Researcher: Let's start with the surface the binder covers. The target is the Hpt domain-containing protein from Litoreibacter albidus, possibly just one domain of it, and the binder is a two-helix minibinder of 93 residues.
Target sequence: MTQTSAVQIGLERIKLRFLSQLDDKLDLLELQLDQLLIPQKRANAMRAIQAEAHKISGTAPVIGLPELGSVAATVDTAIAGLSASAMTESVTRRLQAQVELLLETGALAVQGMSPDQ
Starting binder: SAEELELRLEIYREALRIYRRRARRHEHRVAALREFLARFRRGGGGGEAYREEREHRERAVERAERRLARQRAVLERIRAQIARLEAALAALR

A model of the two together, with the target as the first chain:
């Protein structure tokens, strides 16, 4: 096995690991987005969404996904400025749209990082 | 070399197992969201509040369906890589 081949194989493993980890975070976000619809679960969902968005905003730029990081940071900041008691219907809908954008951005990033051809 | 191809095969076969399980989970989620929407529609209703909730549930189904399609696309690419690696190993015999 040549040194160049070993490096390529190692990078393939790392890329596939990142895809799986990012997909897991997106799964959690999608579940929590649904929970925002349920008033009794909204506060917990907001905290869970903020936690995942914070993690994505910290890691995405490092792995070459700055747009994903930026969208995640927007969600994190938006929730930091809110309390569950301040969640009117219109504020809830705005937050949902921001999380939907994060989900879509993340899904496109997963596709872009998947194996070629 | 055969050794390199075998190592890559191990990597992609592991990825295949992970993404097959993920795709199945998303299939169940799509089905659950479709049933949730269907139950809401059977309950009936009208007016603005009903319409807004219906549209929200419809968007949730659409998002879940798009995500499942993307997961399946990743799965297809993994399968294609495995097939290419298997053919390359066979050619080294």
């Amino acid at each position: 096995m040549t040194q160049t081949s070993a490096v390529q194989i190692g990078l393939e493993r790392i890329k596939l690991r990142f895809l799986s980890q990012l997909d897991d975070k997106l799964d959690l976000l999608e579940l929590q987005l649904d929970q925002l619809l349920i008033p009794q679960k909204r506060a917990n969902a907001m905290r869970a969404i903020q936690a995942e968005a914070h993690k994505i905003s910290g890691t995405a730029p490092v792995i070459g996904l700055p747009e994903l990081g930026s969208v995640a940071a927007t969600v994190d900041t938006a929730i930091a400025g809110l309390s569950a008691s301040a969640m009117t219907e219109s504020v809830t809908r705005r937050l949902q749209a921001q999380v939907e954008l994060l989900l879509e951005t993340g899904a496109l990033a997963v596709q872009g990082m998947s194996p070629d051809q | 070399s055969a050794e390199e191809l075998e190592l890559r095969l191990e990597i992609y076969r592991e990825a295949l197992r992970i993404y097959r399980r993920r795709a199945r989970r998303h299939e169940h989620r799509v089905a659950a969201l479709r049933e949730f929407l269907a139950r809401f529609r059977r309950g009936g209703g009208g007016g603005e509040a009903y319409r807004e909730e219906r549209e929200h549930r419809e968007r949730a189904v659409e998002r879940a369906e798009r995500r499942l399609a993307r997961q399946r696309a990743v799965l297809e690419r993994i399968r294609a890589q495995i097939a290419r690696l298997e053919a390359a190993l066979a050619a080294l015999r």
What does that surface offer?

Modeller: Mostly helix, with a strongly acidic middle. At one end, the target shows Ser5, Ile9, Glu12 and Leu16. In the middle come Asp23, Asp24, Asp27 and Glu30, with Leu26 among them. Ala107, Gln111 and the loop residues Ser114, Pro115 and Asp116 complete the site. The binder answers the acids with arginines: Arg22 on its helix 1 and Arg67 on its helix 2 both form salt bridges there. Keep in mind that the structures and the shifts in binding are all computed; none has been measured.

Researcher: First round: A15L and R29V, both on helix 1. Is binding up, down or flat?

Modeller: Down, by prediction. In the starting design, the binder's Ala15 packs against target Leu16, while Arg29 only just reaches target Glu30. The variant can't be placed reliably, so its new contacts are unknown. Losing a positive charge near Glu30 may contribute, but the two mutations aren't separated. The starting design remains the current lead.

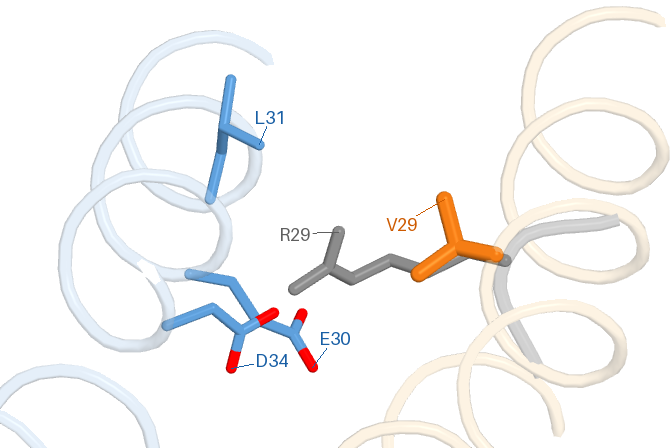
Close-up of R29V laid onto the earlier design's pose, with the old side chain gray, the new one orange and target residues Glu30, Leu31 and Asp34 blue. The close-ups each come from a single predicted structure, whose polar contacts are dashed; the text counts only contacts that most of the models share.

Researcher: Now R67Y alone, on helix 2. Would this variant be preferred over the current lead for engaging the target?

Modeller: No, the current lead is predicted to bind better. Its Arg67 forms salt bridges with target Asp23, Asp27 and Glu30, hydrogen-bonds to the backbone of Asp23 and rests on Leu26. Tyrosine has no positive charge to offer those three acids, which probably explains the drop. The model gives no dependable placement for Tyr67, and the mutation is dropped.

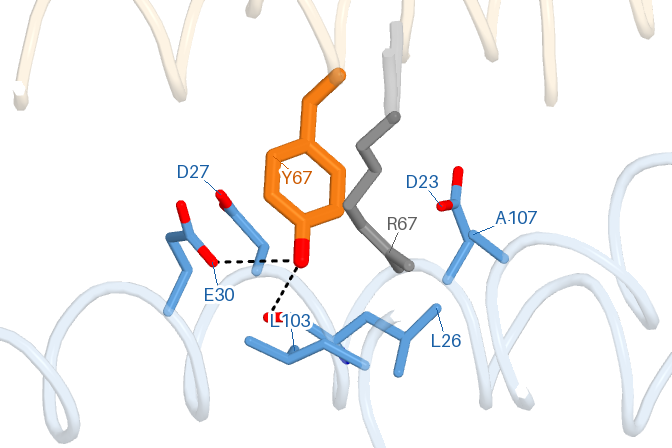
Close-up of R67Y, with target residues Asp23, Leu26, Asp27, Glu30, Leu103 and Ala107.

Researcher: Back on helix 1, I18N. Harmful or helpful?

Modeller: Neither, apparently; predicted binding is about the same. The binder's Ile18 makes only marginal contact with target Ser20, and Asn18 makes no lasting contact at all, so there is little to lose at this position. Elsewhere, Tyr12 loses its packing on target Pro115, Tyr19 its hydrogen bond to Asp23, and Arg22 its packing on Asp24. The contacts don't show why those losses cost nothing. The current lead stays.

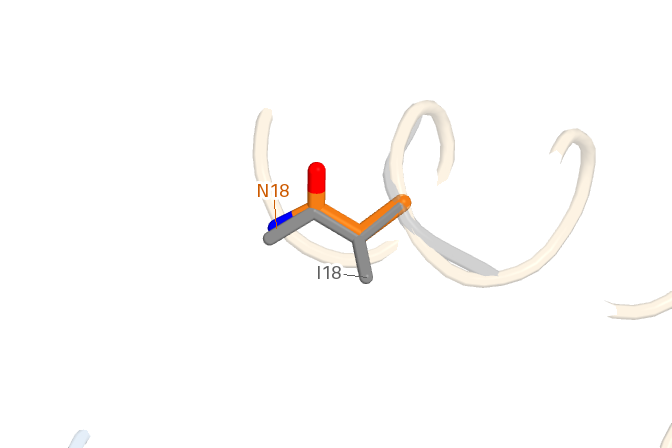
Close-up of I18N, with the old binder laid onto the new pose and no target residue close enough to be drawn.

Researcher: Next, R22D, also on helix 1. Binding up, down or flat?

Modeller: Flat, in the predictions. That is surprising, because the binder's Arg22 has salt bridges to target Asp23, Asp24 and Asp27, and Asp22 keeps no steady contact. The whole pose shifts, though. The binder's Arg66 picks up a salt bridge with target Glu30, and Arg67 now packs on Asp23 and Asp24. Other arginines may be compensating for the reversed charge. Hydrogen bonds from the binder's Tyr19, His26 and Gln71 are lost. The mutation isn't carried forward.

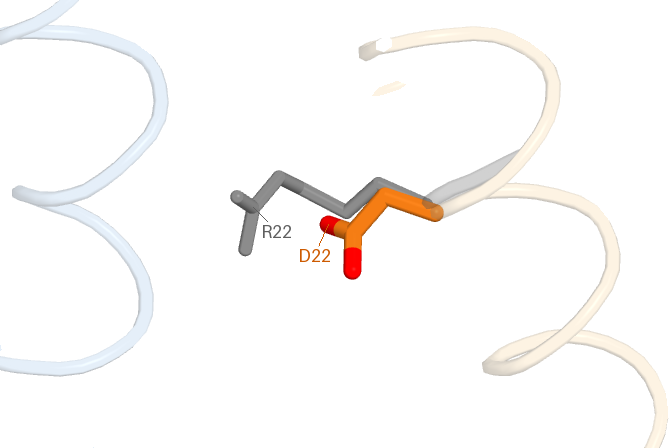
Close-up of R22D, with the old binder laid onto the new pose and no target residue close enough to be drawn.

Researcher: This round pairs R22K on helix 1 with R70K on helix 2. Would the double variant be preferred over the current lead?

Modeller: Yes, it is predicted to bind better, and it becomes the current lead. Lys22 keeps a salt bridge with target Asp24 and hydrogen-bonds to both the side chain and the backbone of Ser20, but gives up the salt bridges to Asp23 and Asp27. Lys70 still packs on target Ala107 and loses the hydrogen bond to Gln111 that Arg70 had. Both mutations preserve positive charge, which suits an acidic surface, but that doesn't explain a gain. Nor can the gain be assigned to either one.

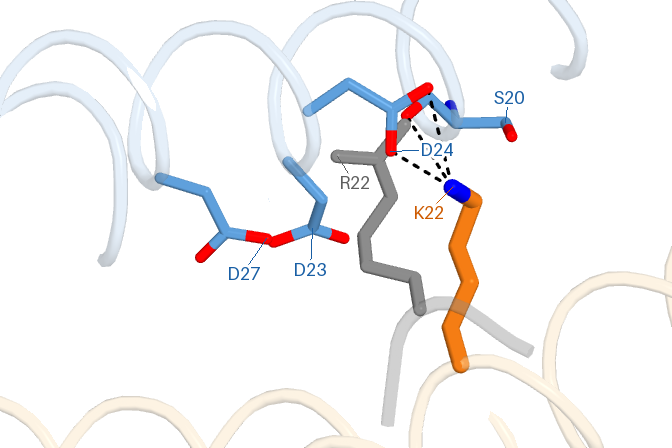
Close-up of R22K, with target residues Ser20, Asp23, Asp24 and Asp27.

Researcher: Three together now: R8S and I11K on helix 1, R59S on helix 2. Harmful or helpful?

Modeller: Harmful, apparently, and by a large predicted margin. In the current lead, the binder's Arg8 packs on target Ile9 and pairs with Glu12, Ile11 packs on target Arg13, and Arg59 has no steady contact. No trustworthy pose emerges for the triple variant. Charge is a plausible culprit: R8S removes the partner of Glu12, and I11K brings a positive charge towards Arg13. The shares can't be divided, and all three are dropped.

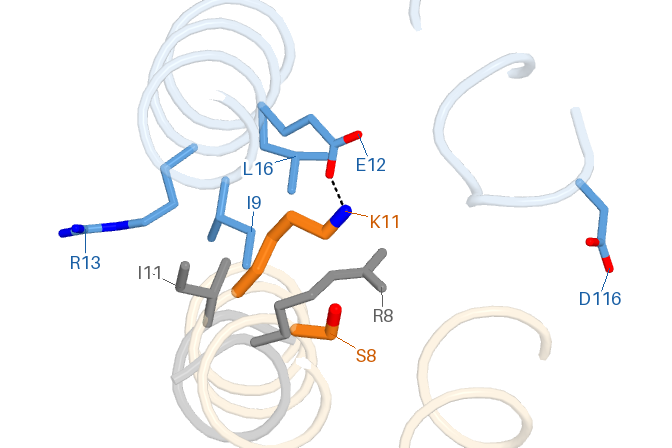
Close-up of R8S and I11K, with target residues Ile9, Glu12, Arg13, Leu16 and Asp116.

Researcher: Another three: R29S on helix 1, with R59Q and R67E on helix 2. Up, down or flat?

Modeller: Down, and far down, by prediction. The binder's Arg67 is the one with substantial contacts: salt bridges to target Asp23 and Asp27, plus packing on Leu26. Arg29 only brushes Glu30, and Arg59 touches nothing steadily. R67E puts a negative charge among acids, where repulsion is likely. Still, the mutations came together and the new pose is unreliable, so that stays an inference. The current lead holds.

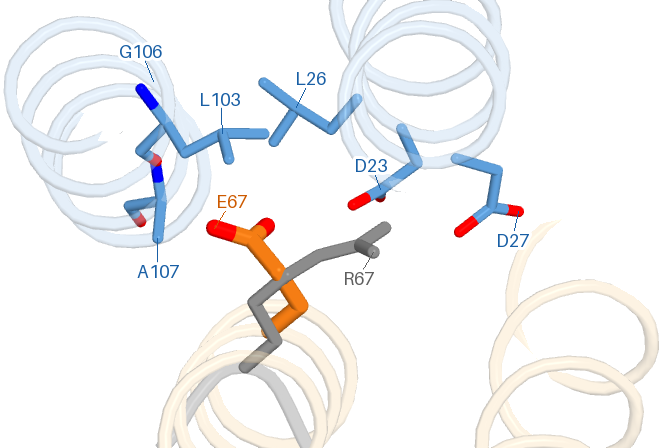
Close-up of R67E laid onto the earlier design's pose, with target residues Asp23, Leu26, Asp27, Leu103, Gly106 and Ala107.

Researcher: A single mutation on helix 2: A60L. Would it be preferred over the current lead?

Modeller: No, the current lead is predicted to bind better. Ala60 sits at the fringe of target Glu30, and Leu60 merely grazes Asp34. A greasy side chain probably has little to gain beside those acids. The binder's His26 and Arg67 do gain polar contacts with target Asp27 and Glu30, but Lys22 loses its hydrogen bond to the Ser20 side chain, and Ala15 and His56 lose their packing on Leu16 and Asp34. A60L goes no further.

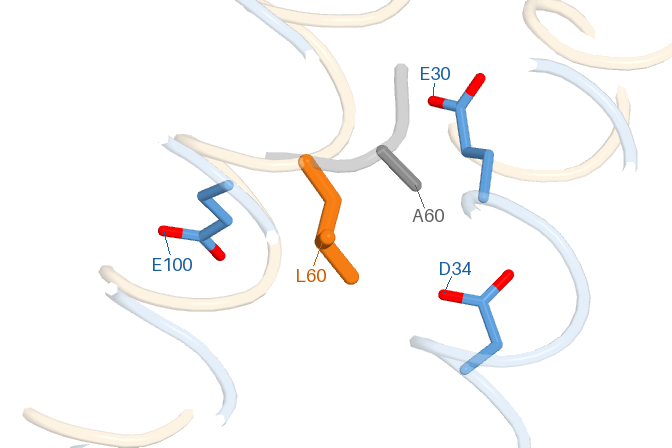
Close-up of A60L, with target residues Glu30, Asp34 and Glu100.

Researcher: Now E4L near the start of helix 1, with I78E on helix 2. Harmful or helpful?

Modeller: Harmful, apparently, with a large predicted loss. The binder's Glu4 packs on target Met1, Ser5 and Ile9 and hydrogen-bonds to Ser5; Ile78 packs on target Pro115. Each mutation reverses the polarity of its position, and I78E sets a charge where a greasy contact was, a likely cost. Which one matters more is unknown, and the variant's pose is too uncertain to help. Neither is kept.

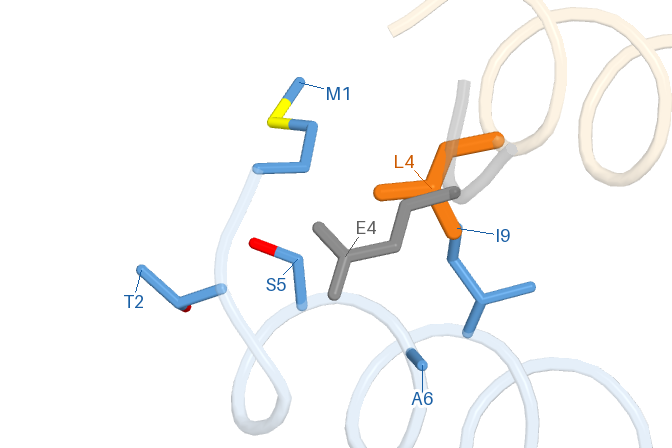
Close-up of E4L, with target residues Met1, Thr2, Ser5, Ala6 and Ile9.

Researcher: Y12N on helix 1, by itself. Binding up, down or flat?

Modeller: Flat, as predicted. Tyr12 hydrogen-bonds to target Glu12 and packs on Glu12, Leu16 and Pro115. Asn12 keeps the hydrogen bond but loses all that packing. Retaining a polar group opposite Glu12 may be what limits the damage. The binder's Arg77 also gains a salt bridge with target Asp116. With no predicted advantage, the mutation is left out.

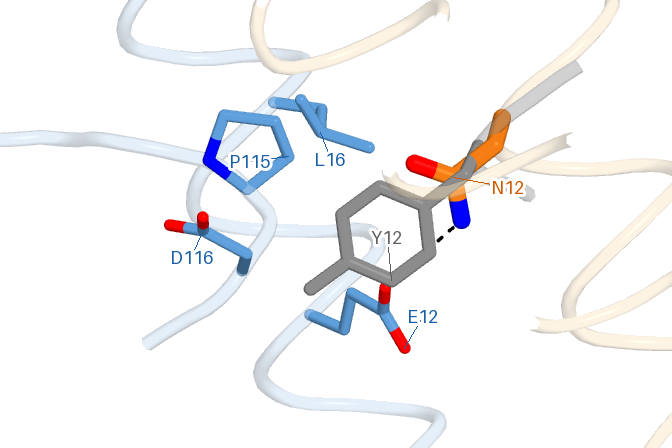
Close-up of Y12N, with target residues Glu12, Leu16, Pro115 and Asp116.

Researcher: Three on helix 2: R59M, R67Q and R77F. Would that variant be preferred over the current lead?

Modeller: No, the current lead is predicted to bind far better. Its Arg67 pairs with target Asp23 and Asp27, and its Arg77 hydrogen-bonds to target Ser114 and packs against it. Arg59 has no steady contact to lose. All three mutations remove positive charge, a probable handicap on this acidic surface. How the variant would sit is unclear, and the effects can't be separated. The lead is unchanged.

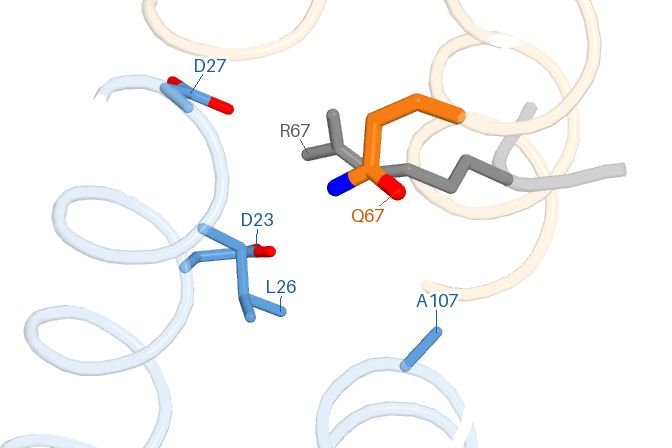
Close-up of R67Q, with target residues Asp23, Leu26, Asp27 and Ala107.

Researcher: Next is Y19W on helix 1. Harmful or helpful?

Modeller: Helpful, apparently, and the predicted gain is large. Tyr19 packs on target Ser20 and hydrogen-bonds to Asp23. Trp19 gives up that hydrogen bond and packs on target Leu19, Asp23 and Val110 instead. Its larger aromatic surface probably suits the greasy residues there. Around it, the binder's Lys22 gains a salt bridge with Asp23 and Arg29 one with Glu30, while Lys22 loses its hydrogen bond to the Ser20 side chain and His56 its packing on Asp34. Y19W is carried forward in the new current lead.

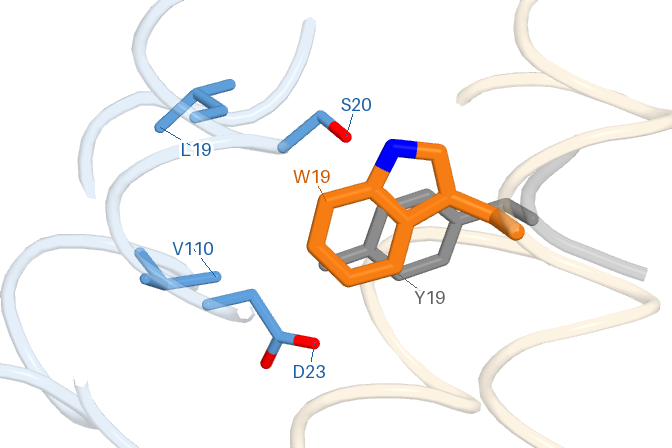
Close-up of Y19W, with target residues Leu19, Ser20, Asp23 and Val110.

Researcher: From that lead, W19L and R29Y on helix 1, with K70H on helix 2. Up, down or flat?

Modeller: Down, by prediction. Leu19 packs only on target Ser20, losing Trp19's contacts with Leu19, Asp23 and Val110. Tyr29 hardly meets Glu30, where Arg29 has salt bridges to Glu30 and Asp34. His70 swaps Lys70's salt bridge with target Glu104 for a hydrogen bond to Gln111 and keeps the packing on Ala107, Leu108 and Gln111. Lost aromatic surface and lost charge both fit the decline, but this round can't weigh them. All three are discarded.

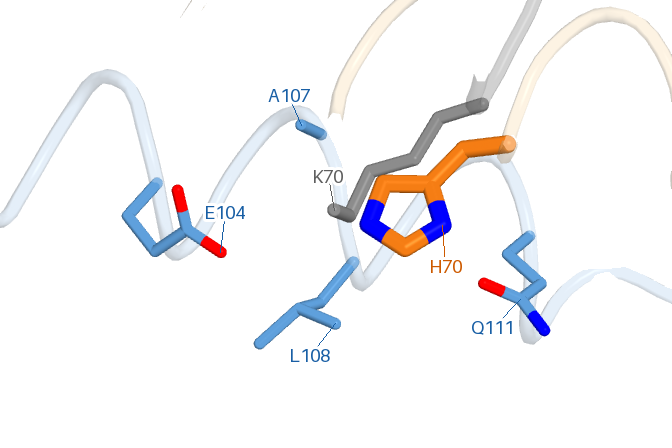
Close-up of K70H, with target residues Glu104, Ala107, Leu108 and Gln111.

Researcher: Position 70 again, this time alone: K70W. Would it be preferred over the current lead?

Modeller: No; neither is predicted to bind better. Trp70 loses the salt bridge with target Glu104 but keeps the packing on Ala107, Leu108 and Gln111. That shared packing may be why little changes. Farther off, the binder's His56 gains packing on target Leu33, and Val74 loses its packing on Ser114. The lysine stays.

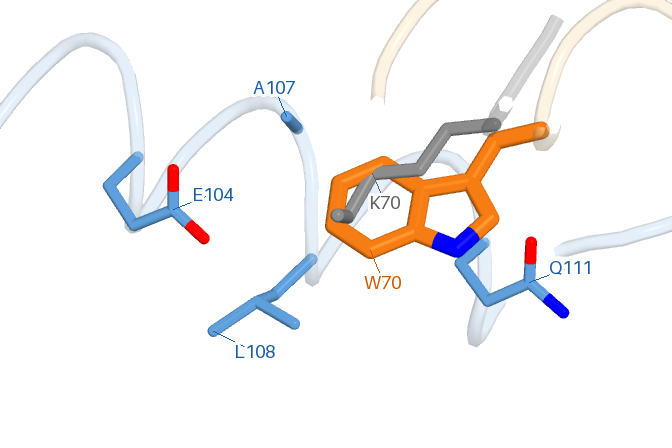
Close-up of K70W, with target residues Glu104, Ala107, Leu108 and Gln111.

Researcher: Now E4K and Y12V on helix 1, plus R63K on helix 2. Harmful or helpful?

Modeller: Harmful, apparently, by a large predicted margin. The current lead has Glu4 hydrogen-bonded to target Ser5, Tyr12 hydrogen-bonded to target Glu12, and Arg63 paired with target Glu100 and packed on Leu103. R63K keeps its charge, but Y12V loses the polar group that could meet Glu12, one possible reason for the fall. The model settles on no clear pose, so blame can't be assigned. None is retained.

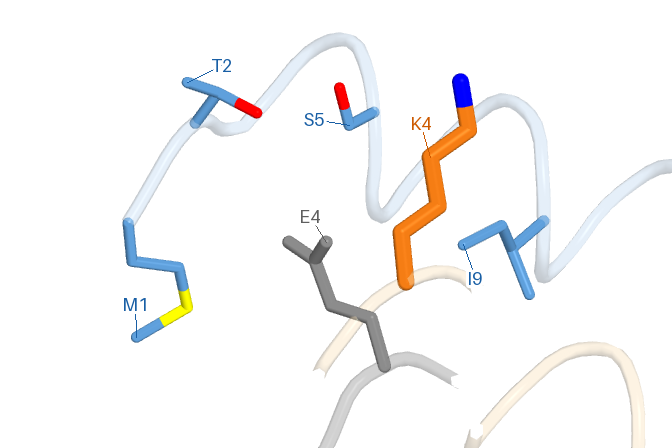
Close-up of E4K, with target residues Met1, Thr2, Ser5 and Ile9.

Researcher: E4A on helix 1 with K70R on helix 2. Binding up, down or flat?

Modeller: Flat, according to the predictions. Ala4 loses the hydrogen bond to target Ser5 and keeps only a light touch on Met1 and Ile9. Arg70 trades the salt bridge with Glu104 for one with Asp23, and packs on Ala107, Val110 and Gln111. Other contacts move both ways: the binder's Arg63 and Arg67 gain salt bridges to Asp34 and Asp24, while Arg29 loses its own to Glu30 and Trp19 leaves Val110. Gains and losses may cancel. The current lead stands.

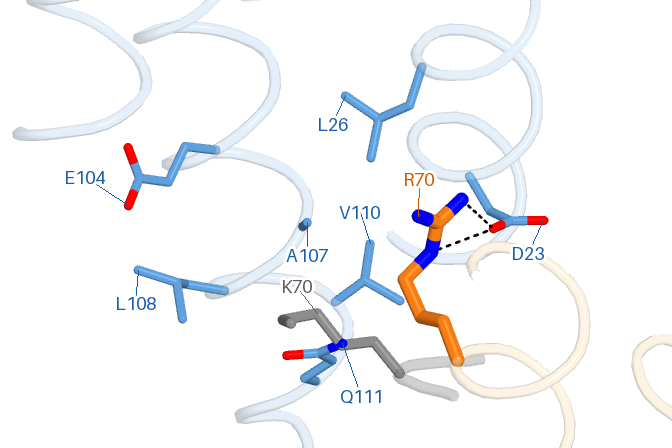
Close-up of K70R, with target residues Asp23, Leu26, Glu104, Ala107, Leu108, Val110 and Gln111.

Researcher: Three on helix 2: A60Q, Q71K and A73T. Would this variant be preferred over the current lead?

Modeller: Yes, it is predicted to bind better, and all three mutations go into the new current lead. Gln60 hydrogen-bonds to target Asp34 and packs on it, where Ala60 had no steady contact. Lys71 replaces Gln71's hydrogen bond to Asp23 with salt bridges to Asp23 and Asp27. Thr73 packs on Gln111, as Ala73 did. Better matching of the target's acids is the likely theme, though no single mutation can claim the gain. Trp19 does lose its contact with Val110.

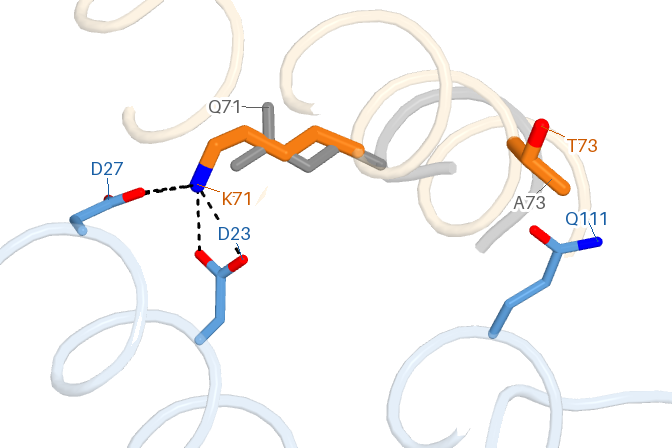
Close-up of Q71K and A73T, with target residues Asp23, Asp27 and Gln111.

Researcher: And I18E on helix 1, with A49G and K70R on helix 2. Harmful or helpful?

Modeller: Neither, apparently; predicted binding is about level. Glu18 gains a hydrogen bond to target Ser20, and position 49 has no steady contact before or after. Arg70 gains salt bridges to Asp23 and Asp27 and packs on Leu26, Ala107, Val110 and Gln111, whereas Lys70 packs on Ala107 and hydrogen-bonds to Gln111. Against that, Trp19 loses its packing on target Leu19, and His26 its hydrogen bond to Glu30. The contacts alone don't explain the level result. The current lead is kept.

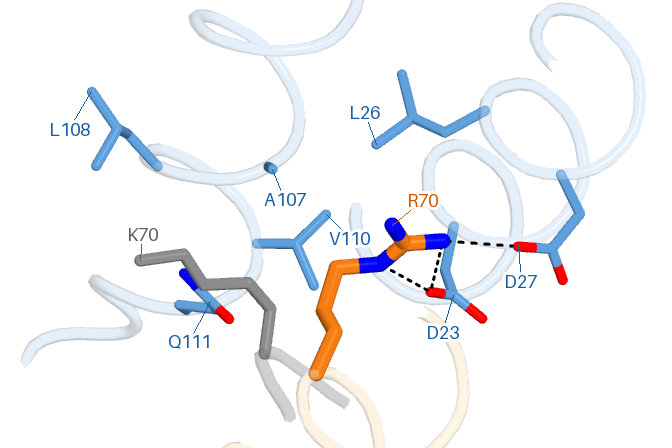
Close-up of K70R, with target residues Asp23, Leu26, Asp27, Ala107, Leu108, Val110 and Gln111.

Researcher: So which design comes out on top overall?

Modeller: The current lead, which is the starting design plus R22K, R70K, Y19W, A60Q, Q71K and A73T. It is predicted to bind far better than the start.
Final binder: SAEELELRLEIYREALRIWRRKARRHEHRVAALREFLARFRRGGGGGEAYREEREHRERQVERAERRLAKKRTVLERIRAQIARLEAALAALR

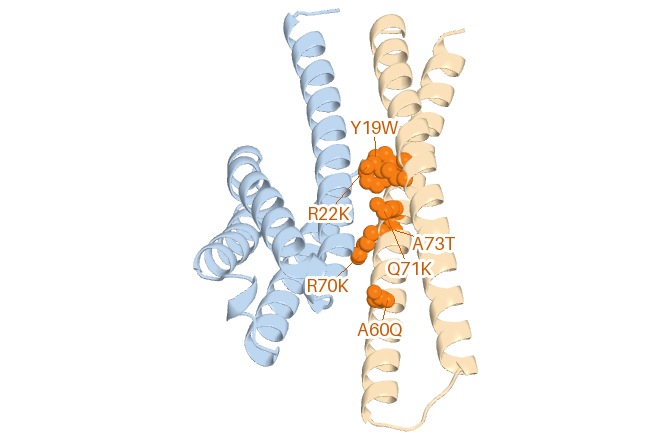
The whole final complex, with the target pale blue, the binder pale orange and the side chains that differ from the start shown as orange spheres.

Researcher: What does this target want from a binder, then?

Modeller: The predictions favor positive charge over the acidic middle and a large aromatic beside it. Position 67 wants arginine, facing target Asp23, Asp27 and Glu30: R67Y alone is predicted to weaken binding, and the groups containing R67E or R67Q fare far worse. Position 19 wants tryptophan, the clearest single gain. Position 60 favors a polar side chain that can reach Asp34; leucine there is predicted to hurt, while glutamine belongs to a group that helps. Lysines at 22 and 71 also arrive in helpful groups, though position 22 tolerates even aspartate when the pose shifts.

Other positions are more forgiving. Position 70 accepts lysine or tryptophan, and arginine within level groups. Asparagine is tolerated at 12 and 18, and alanine at 4 alongside K70R.

What to avoid is greasy or negative side chains facing the acids. With less certainty, because the evidence comes from grouped mutations, keep the arginines at 8, 29 and 77, and keep isoleucine at 78 against Pro115. Finally, don't judge by contacts alone: several variants gain salt bridges without any predicted gain in binding.